# Substitutions in a minibinder against a bacterial SDR oxidoreductase

The target was a bacterial NAD(P)-dependent oxidoreductase of the SDR family.

Target sequence: MSHFRHQLETNLIGSIQVVRAALPHLRKQGFGRILQLSTVGGQAAFPGSSLYHASKWGIEGFAESVMAEVAPFNIGVTIVEPGSARTNFRYQSSTLAPKIDAYEASPAIHARRIIEEAKALSLGDPAKMAAAMINSVDQNPAPKRIVLGSDAYSTIHKALTERLAELEQQKDLAFSTDFD

Starting binder sequence: NDDDLDDDEKFQLEIFLYLVEQLLDKKKKKQKKLGPIVINFFFGDEIFFIVFDPDDDDIRIVEFDDDDVRSRMFKVRDDDGELGALGAIFYPK

This is the structural model for those sequences.
């Protein structure tokens, strides 16, 4: 409990407090840009990291609300979504081929299929990512998000596509709860 | 283990270090369309913030520690041409 609470207070609430402390200064200057670092884990979620995702999703929700609030003051906010450049901890060999009949009976085939379906290898360059972040400051209006790395793009694209499809399937239900 | 979770933090630290270097380069060139920029980072139990203001002589880096709430300000002076302070910020020994 204290570790979870402390981690949220430091990582999430601390970041929110810094942004809120900076806003009066930026408003007085009449222009500025906030770059909020996040990760793929702020747009998608994976098992085993629920507290991490809570922090990242919380920061992204805060940042999106702030975007709309500060736009009249000529202040831009951009959420930055880098992938993982150096680790393949979540990914194994990329030389998998699907097998039709052996799939359901073999743990090795099942594991390879899971890796293939989750496959998004990142070879992202942190110097290029830094440059893209700085270059985004020149864009008007500020982009809401910049996605850095092919693994980040693929993972976010899949998550958003699935979430949109699920929402679209709920249209009749959602509309059915309106007043006549 | 914790080492597996630290790989993403190491990558973000590399991005952070390149950001400071590239912002300092832009400040030295005095090429300014850049307004004030605040950049927030997470590194496990620590948070680092870059505060870049083209009207200010300094880049501010603020550190927030989970055991002690600390705020540190680091200066880089480009008006007198000194570059050494940033090296100490990037790689504390």
């Amino acid at each position: 409990m204290s570790h979870f609470r402390h981690q949220l207070e430091t990582n999430l609430i601390g970041s929110i407090q810094v942004v809120r402390a900076a806003l009066p200064h930026l408003r007085k200057q009449g222009f500025g840009r906030i770059l909020q670092l996040s990760t793929v884990g702020g747009q998608a979620a994976f098992p085993g990291s629920s507290l991490y995702h809570a922090s990242k999703w919380g920061i992204e929700g805060f940042a999106e609300s702030v975007m709309a609030e500060v736009a009249p003051f000529n202040i831009g906010v951009t959420i930055v979504e880098p992938g993982s450049a150096r680790t393949n901890f979540r990914y194994q060999s990329s030389t998998l081929a699907p097998k039709i009949d052996a799939y359901e009976a073999s743990p090795a085939i099942h594991a390879r299929r899971i890796i293939e379906e989750a496959k998004a290898l990142s070879l992202g360059d942190p110097a290029k990512m830094a440059a893209a972040m700085i270059n985004s400051v020149d864009q008007n209006p500020a982009p809401k998000r910049i996605v850095l790395g092919s693994d980040a793009y693929s993972t976010i694209h899949k998550a958003l596509t699935e979430r949109l499809a699920e929402l679209e399937q709920q249209k009749d239900l959602a509309f059915s709860t309106d007043f006549d | 283990n914790d080492d597996d979770l630290d790989d993403d933090e190491k990558f973000q630290l590399e991005i952070f270090l390149y950001l400071v270097e590239q912002l300092l380069d832009k400040k030295k060139k005095k090429q300014k369309k850049l307004g004030p920029i605040v950049i927030n980072f997470f590194f496990g139990d620590e948070i680092f913030f870059i505060v870049f203001d083209p009207d200010d002589d300094d880049i501010r880096i603020v550190e927030f520690d989970d055991d002690d709430v600390r705020s540190r300000m680091f200066k880089v002076r480009d008006d007198d041409g000194e570059l050494g302070a940033l090296g100490a910020i990037f790689y504390p020994k």

All structures and binding effects described here were computed, not measured.

## Trial 1: Gly35Pro/Asp55Arg

Two binder loop residues changed: Gly35, which grazed target Phe31, and Asp55, which grazed target Gln29. The pair was predicted to improve binding greatly and became the parent. Pro35 lay against target Phe31 and Val137, while Arg55 stayed peripheral. Proline may have added nonpolar surface and stiffened the loop before the first strand, but neither substitution was tested alone.

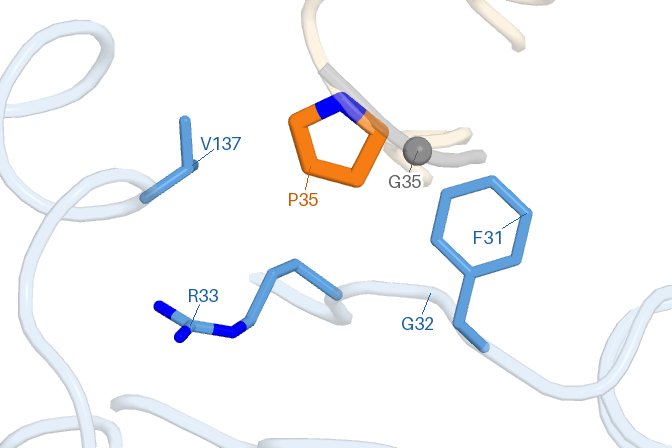
Gly35Pro, with the old residue in gray, the new in orange, and target Phe31 and Val137 in blue. Dashes in these pictures mark polar contacts in a single prediction; the discussion ignores those that don't recur across predictions.

## Trial 2: Lys10His/Arg55Asp

Lys10, in the binder's first helix, had no lasting target contact, and Arg55 only brushed target Gln29. Predicted binding was essentially unchanged, so the parent stayed. His10 reached target Phe89, while Asp55 made no steady contact. Tolerance of this reversal pointed toward Pro35 as the source of the earlier gain, although His10 could have masked a loss.

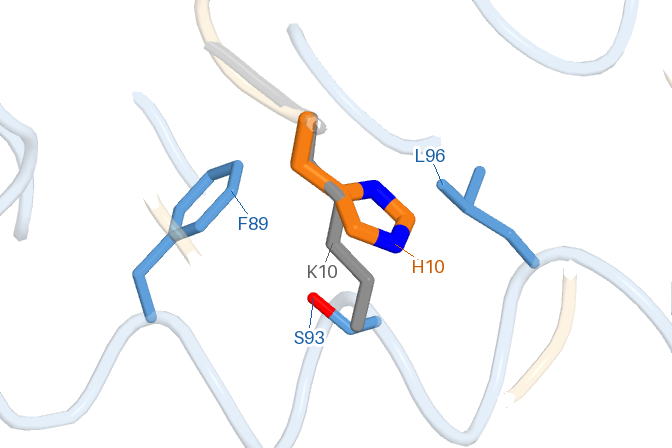
Lys10His near target Phe89, with the old binder overlaid on the new pose.

## Trial 3: Ile15Ala

Ile15, in the binder's first helix, rested against target Pro126 and Met129. Shortening it was predicted to impair binding severely, and the variant was dropped. Ala15 kept only the Pro126 contact, and the binder shifted. A lone methyl group probably could not fill this hydrophobic patch well enough to seat the helix.

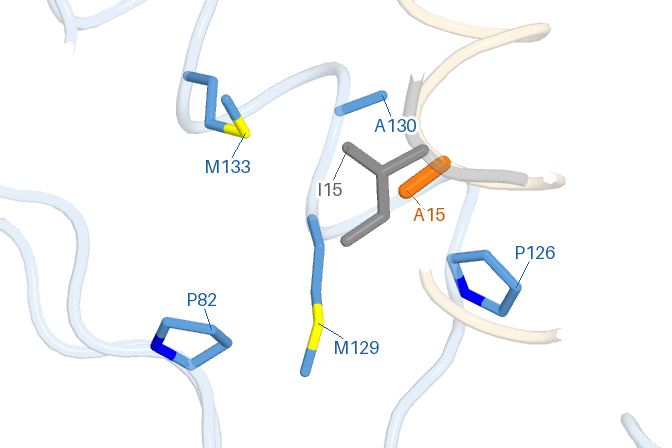
Ile15Ala among target Pro82, Pro126, Met129, Ala130 and Met133.

## Trial 4: Val38Lys/Phe64Tyr

Val38, in the binder's first strand, touched target Ala22 and formed backbone hydrogen bonds with target Arg33 and Leu35. Phe64, in its third strand, met target Val18. The substitutions were predicted to impair binding and were discarded. Those contacts survived, and new hydrogen bonds joined Lys38 to the target's Val18 backbone and Tyr64 to target Gln17. Placing polar groups against a nonpolar surface may have cost more in lost hydration than these bonds repaid.

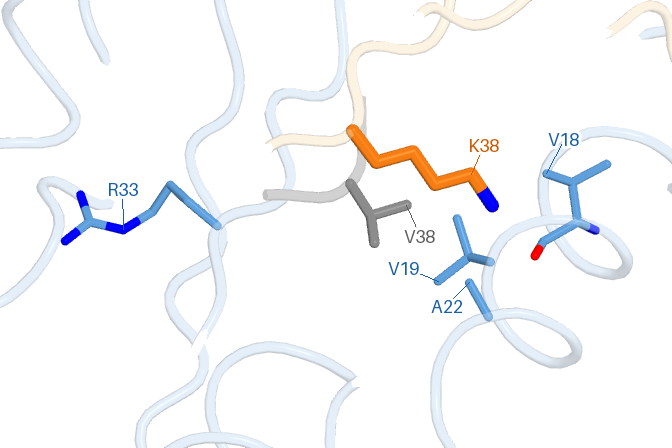
Val38Lys beside target Val18, Val19, Ala22 and Arg33.

## Trial 5: Asn40Ile

In the binder's first strand, Asn40 touched target Val18 and Gln36, hydrogen-bonded to the latter, and paired with the backbone of target Leu35 and Leu37. This substitution was predicted to improve binding and was carried forward. Ile40 gave up the Gln36 hydrogen bond but kept the other contacts. Isoleucine favors strands, and its nonpolar side chain probably suited the surface around target Val18 better than an amide.

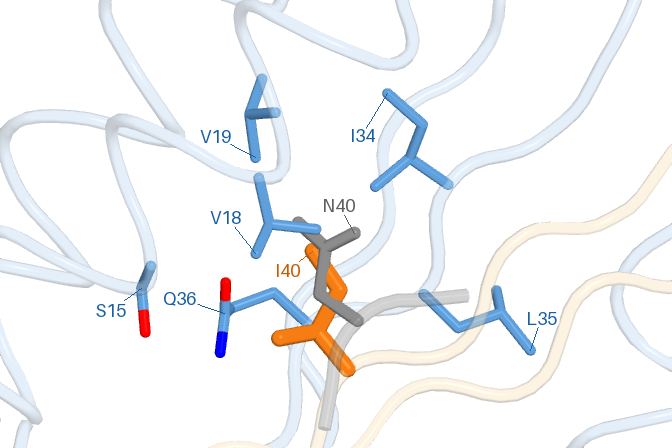
Asn40Ile with target Val18, Val19, Leu35 and Gln36.

## Trial 6: Glu14Lys/Phe42Tyr

The binder's helical Glu14 contacted target Ile115, Lys119 and Pro126, while its first-strand Phe42 met target Asn11, Lys56 and Ile59. The pair had little effect on predicted binding and was not kept. In a shifted pose, Lys14 retained only Pro126, and Tyr42 hydrogen-bonded to target Asn11, Leu12 and Ser15. Gains and losses may have cancelled, or neither mattered much.

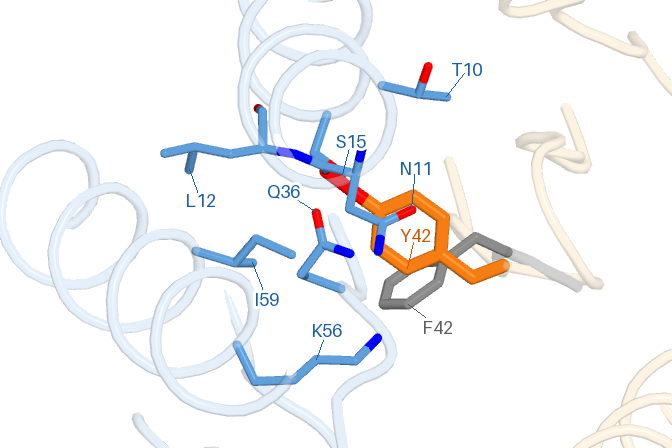
Phe42Tyr among target Asn11, Leu12, Ser15, Lys56 and Ile59.

## Trial 7: Asp4Ile/Lys93Thr

Asp4 and Lys93 sat in loops at opposite ends of the binder chain, without stable target contacts. Binding was predicted to stay about the same, and the parent was retained. Neither new residue engaged the target, which likely explained the indifference.

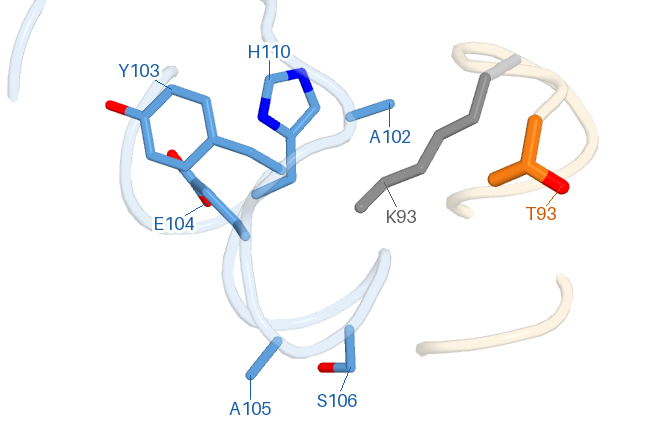
Lys93Thr with target Tyr103, Glu104 and His110.

## Trial 8: Glu14Ala/Leu83Thr

Binder Glu14 had a hydrogen bond to the target's Lys119 backbone among its contacts, and Leu83, in the binder's second helix, skimmed target Ala108. Predicted binding held level, leaving the parent in place. The pose moved, with Ala14 touching target Ile115 and Pro126 and Thr83 still marginal. As in trial 6, the glutamate's hydrogen bond appeared dispensable.

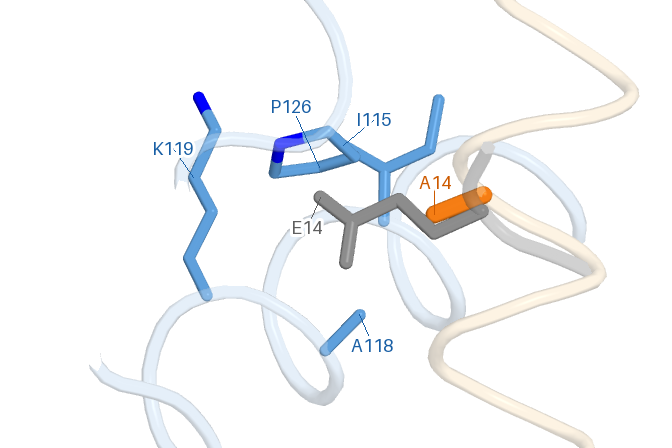
Glu14Ala near target Ile115, Lys119 and Pro126.

## Trial 9: Gln12Lys/Arg55Gln

Gln12, in the binder's first helix, hydrogen-bonded to the backbone of target Ser38, while binder Arg55 lay at the fringe of target Gln29. No appreciable change in binding was predicted, and the pair was set aside. Lys12 traded the bond for contact with target Leu37, perhaps an even exchange, and Gln55 found no steady partner.

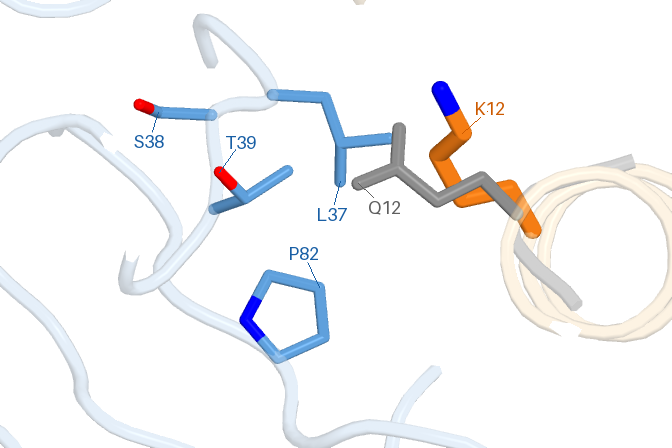
Gln12Lys beside target Leu37, Ser38 and Thr39.

## Trial 10: Lys93Arg

The binder's last residue, Lys93, had no persistent contact with the target. Its replacement was predicted to be neutral for binding and was not adopted. Although the pose shifted, Arg93 also remained unengaged, so swapping one positive side chain for another presumably mattered little.

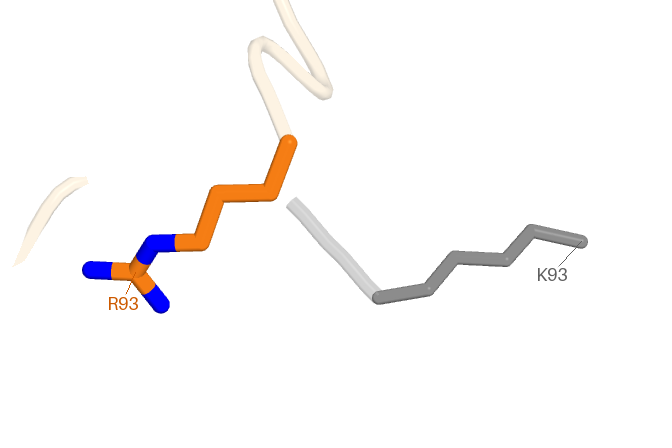
Lys93Arg, with the old binder overlaid on the new pose and no target residue near enough to draw.

## Trial 11: Asp7Glu

Early in the binder's first helix, Asp7 lightly touched target Ala85 and Phe89. Lengthening it left predicted binding much as before, and the parent stood. Glu7 reached target Arg86, but no salt bridge between them appeared. Such a contact at the interface's edge was probably worth little.

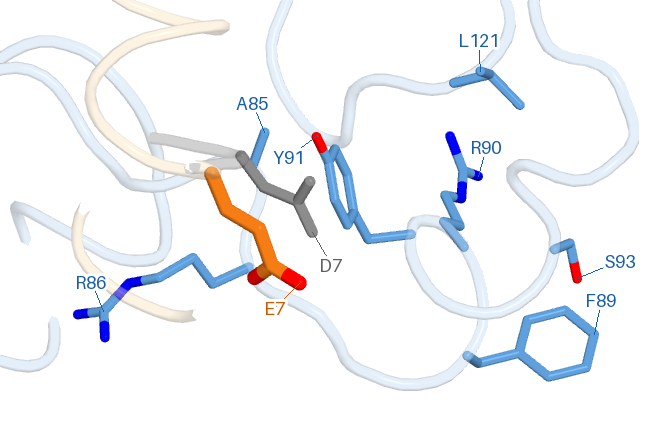
Asp7Glu near target Ala85, Arg86 and Phe89.

## Trial 12: Gln12Arg/Phe49Val

Binder Gln12 bonded to the target's Ser38 backbone, and Phe49, in the binder's second strand, leaned on target Val18. Together the substitutions were predicted to improve binding, giving a new parent. Arg12 lost the hydrogen bond and only grazed target Thr39, Val49 still met Val18, and binder Phe42 gained contact with target Ser15. The smaller, strand-favoring valine may have let the sheet settle, but the contacts offered no clear explanation, and neither substitution could be credited alone.

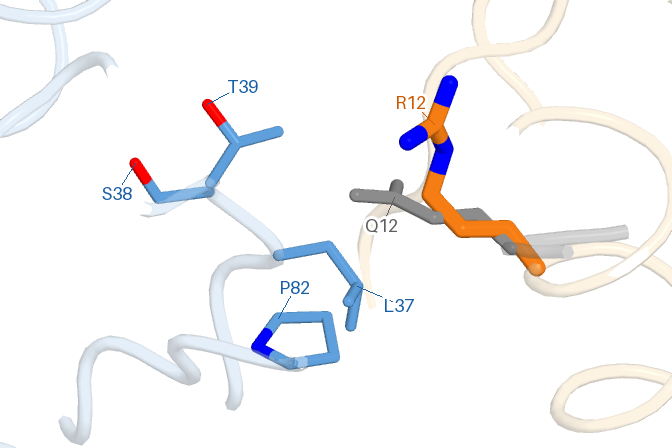
Gln12Arg beside target Leu37, Ser38 and Thr39.

## Trial 13: Phe42Pro/Asp67Lys

Binder Phe42 contacted target Asn11, Ser15 and Ile59, whereas Asp67, in a binder loop, had no regular partner. The pair was predicted neither to improve nor to impair binding appreciably, and was left behind. Pro42 touched target Asn11 and Leu37, and Lys67 brushed target His6. The aromatic ring seemed unnecessary, and proline was perhaps tolerated because it lay beyond the backbone pairing with the target.

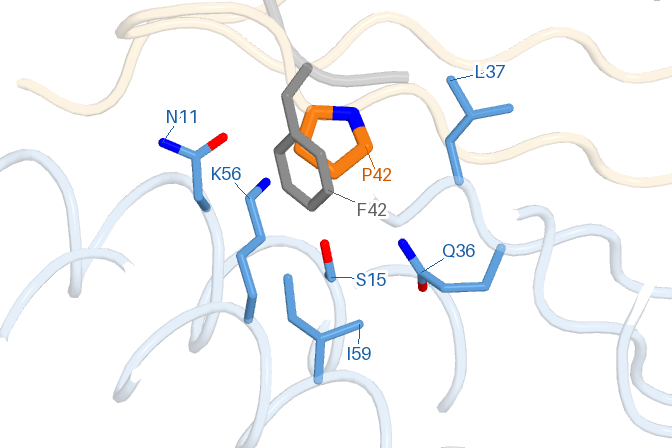
Phe42Pro among target Asn11, Ser15, Leu37 and Ile59.

## Trial 14: Asp7Glu/Asp66Gln

Binder Asp7 skimmed target Ala85, and Asp66, in a binder loop, hydrogen-bonded to target His6. With predicted binding about equal, the parent remained. Glu7 stayed marginal, while Gln66 kept the bond and also touched target Thr10. A neutral amide apparently served as well as the carboxylate.

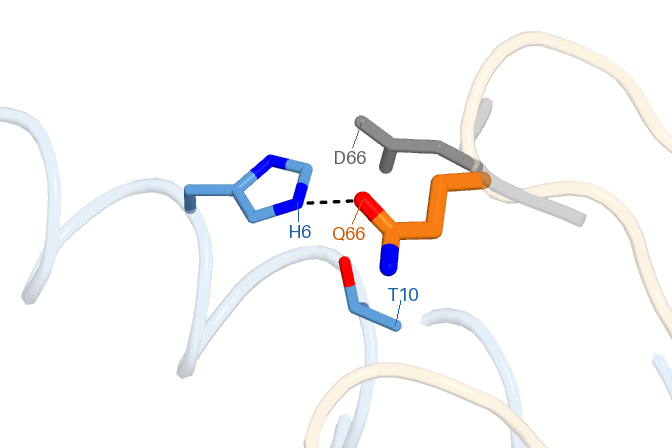
Asp66Gln near target His6 and Thr10, with the old binder overlaid on the new pose.

## Trial 15: Pro36Ala/Ile47Lys

The binder's loop residue Pro36 nestled against target Gln29, Phe31 and Gly32, and its second-strand Ile47 covered target Gly14. These substitutions were predicted to impair binding and were rejected. Ala36 lost the ring's contacts, keeping only a backbone hydrogen bond to target Arg33. Lys47 still met Gly14 and bonded to the target's Thr10 backbone. Loss of the snug proline, a charge pressed against the target helix, or both could have been responsible.

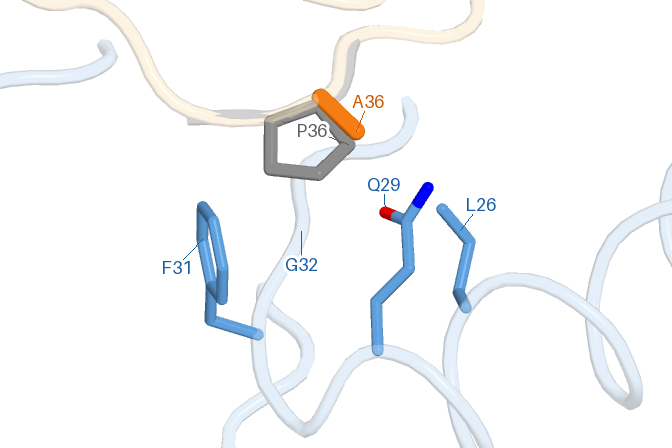
Pro36Ala beside target Gln29, Phe31 and Gly32.

## Trial 16: Asp6Thr/Asp7Glu

Binder Asp6, just before the first helix, lacked a steady contact, and Asp7 grazed target Ala85. Predicted binding hardly moved, and neither substitution was kept. In a shifted pose, Thr6 remained free and Glu7 only brushed target Arg86 and Arg90, again suggesting that this edge contributed little.

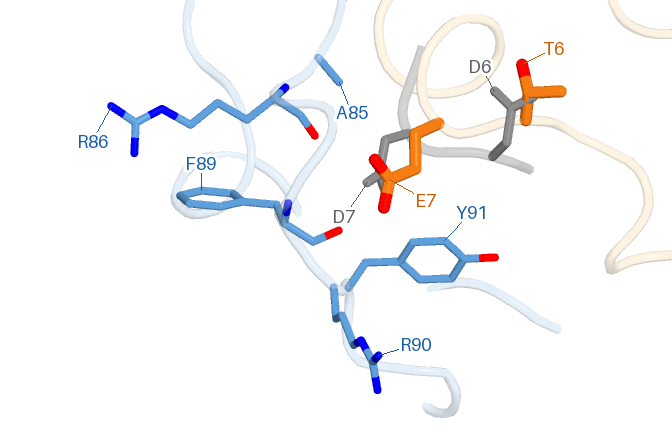
Asp6Thr/Asp7Glu near target Ala85, Arg86 and Arg90, with the old binder overlaid on the new pose.

## The final design and what the target favored

The best design came from trial 12 and carried Gln12Arg/Gly35Pro/Asn40Ile/Phe49Val/Asp55Arg. It was predicted to bind far better than the start, with a confidently modelled interface.

Final binder sequence: NDDDLDDDEKFRLEIFLYLVEQLLDKKKKKQKKLPPIVIIFFFGDEIFVIVFDPRDDDIRIVEFDDDDVRSRMFKVRDDDGELGALGAIFYPK

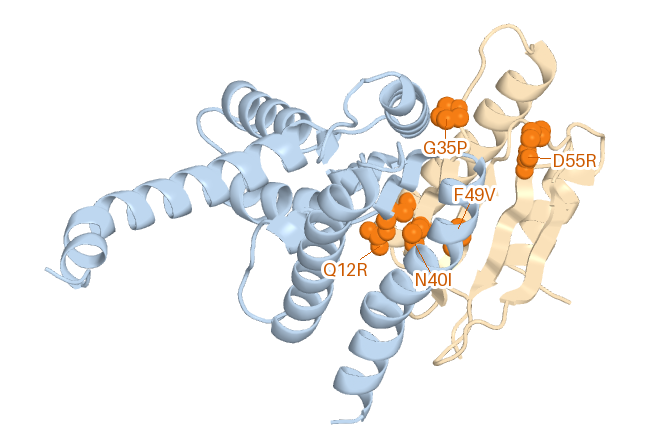
The final complex, with the target in pale blue, the binder in pale orange and side chains that differ from the start as orange spheres.

The predictions favored a binder strand paired with the target's Arg33, Leu35 and Leu37 through the backbone of binder positions 38 and 40. Branched nonpolar side chains suited those positions, as Asn40Ile showed most directly. The preferred design also placed Pro35 and Pro36 around target Phe31, Ile47 over target Gly14, and Val49 and Phe64 against target Val18.

On the binder's first helix, the predictions favored a substantial hydrophobic residue at position 15, facing target Pro126 and Met129. Binder Phe11, Tyr18, Leu19, Gln22 and Leu23 lined the same target helix, though none was varied.

The changes to avoid, by these predictions, were shrinking binder Ile15 and, less certainly because they came in pairs, removing Pro36 or introducing Lys38, Lys47 or Tyr64. Substitutions near the chain ends offered no gain, and extra hydrogen bonds were a poorer guide to predicted binding than nonpolar fit.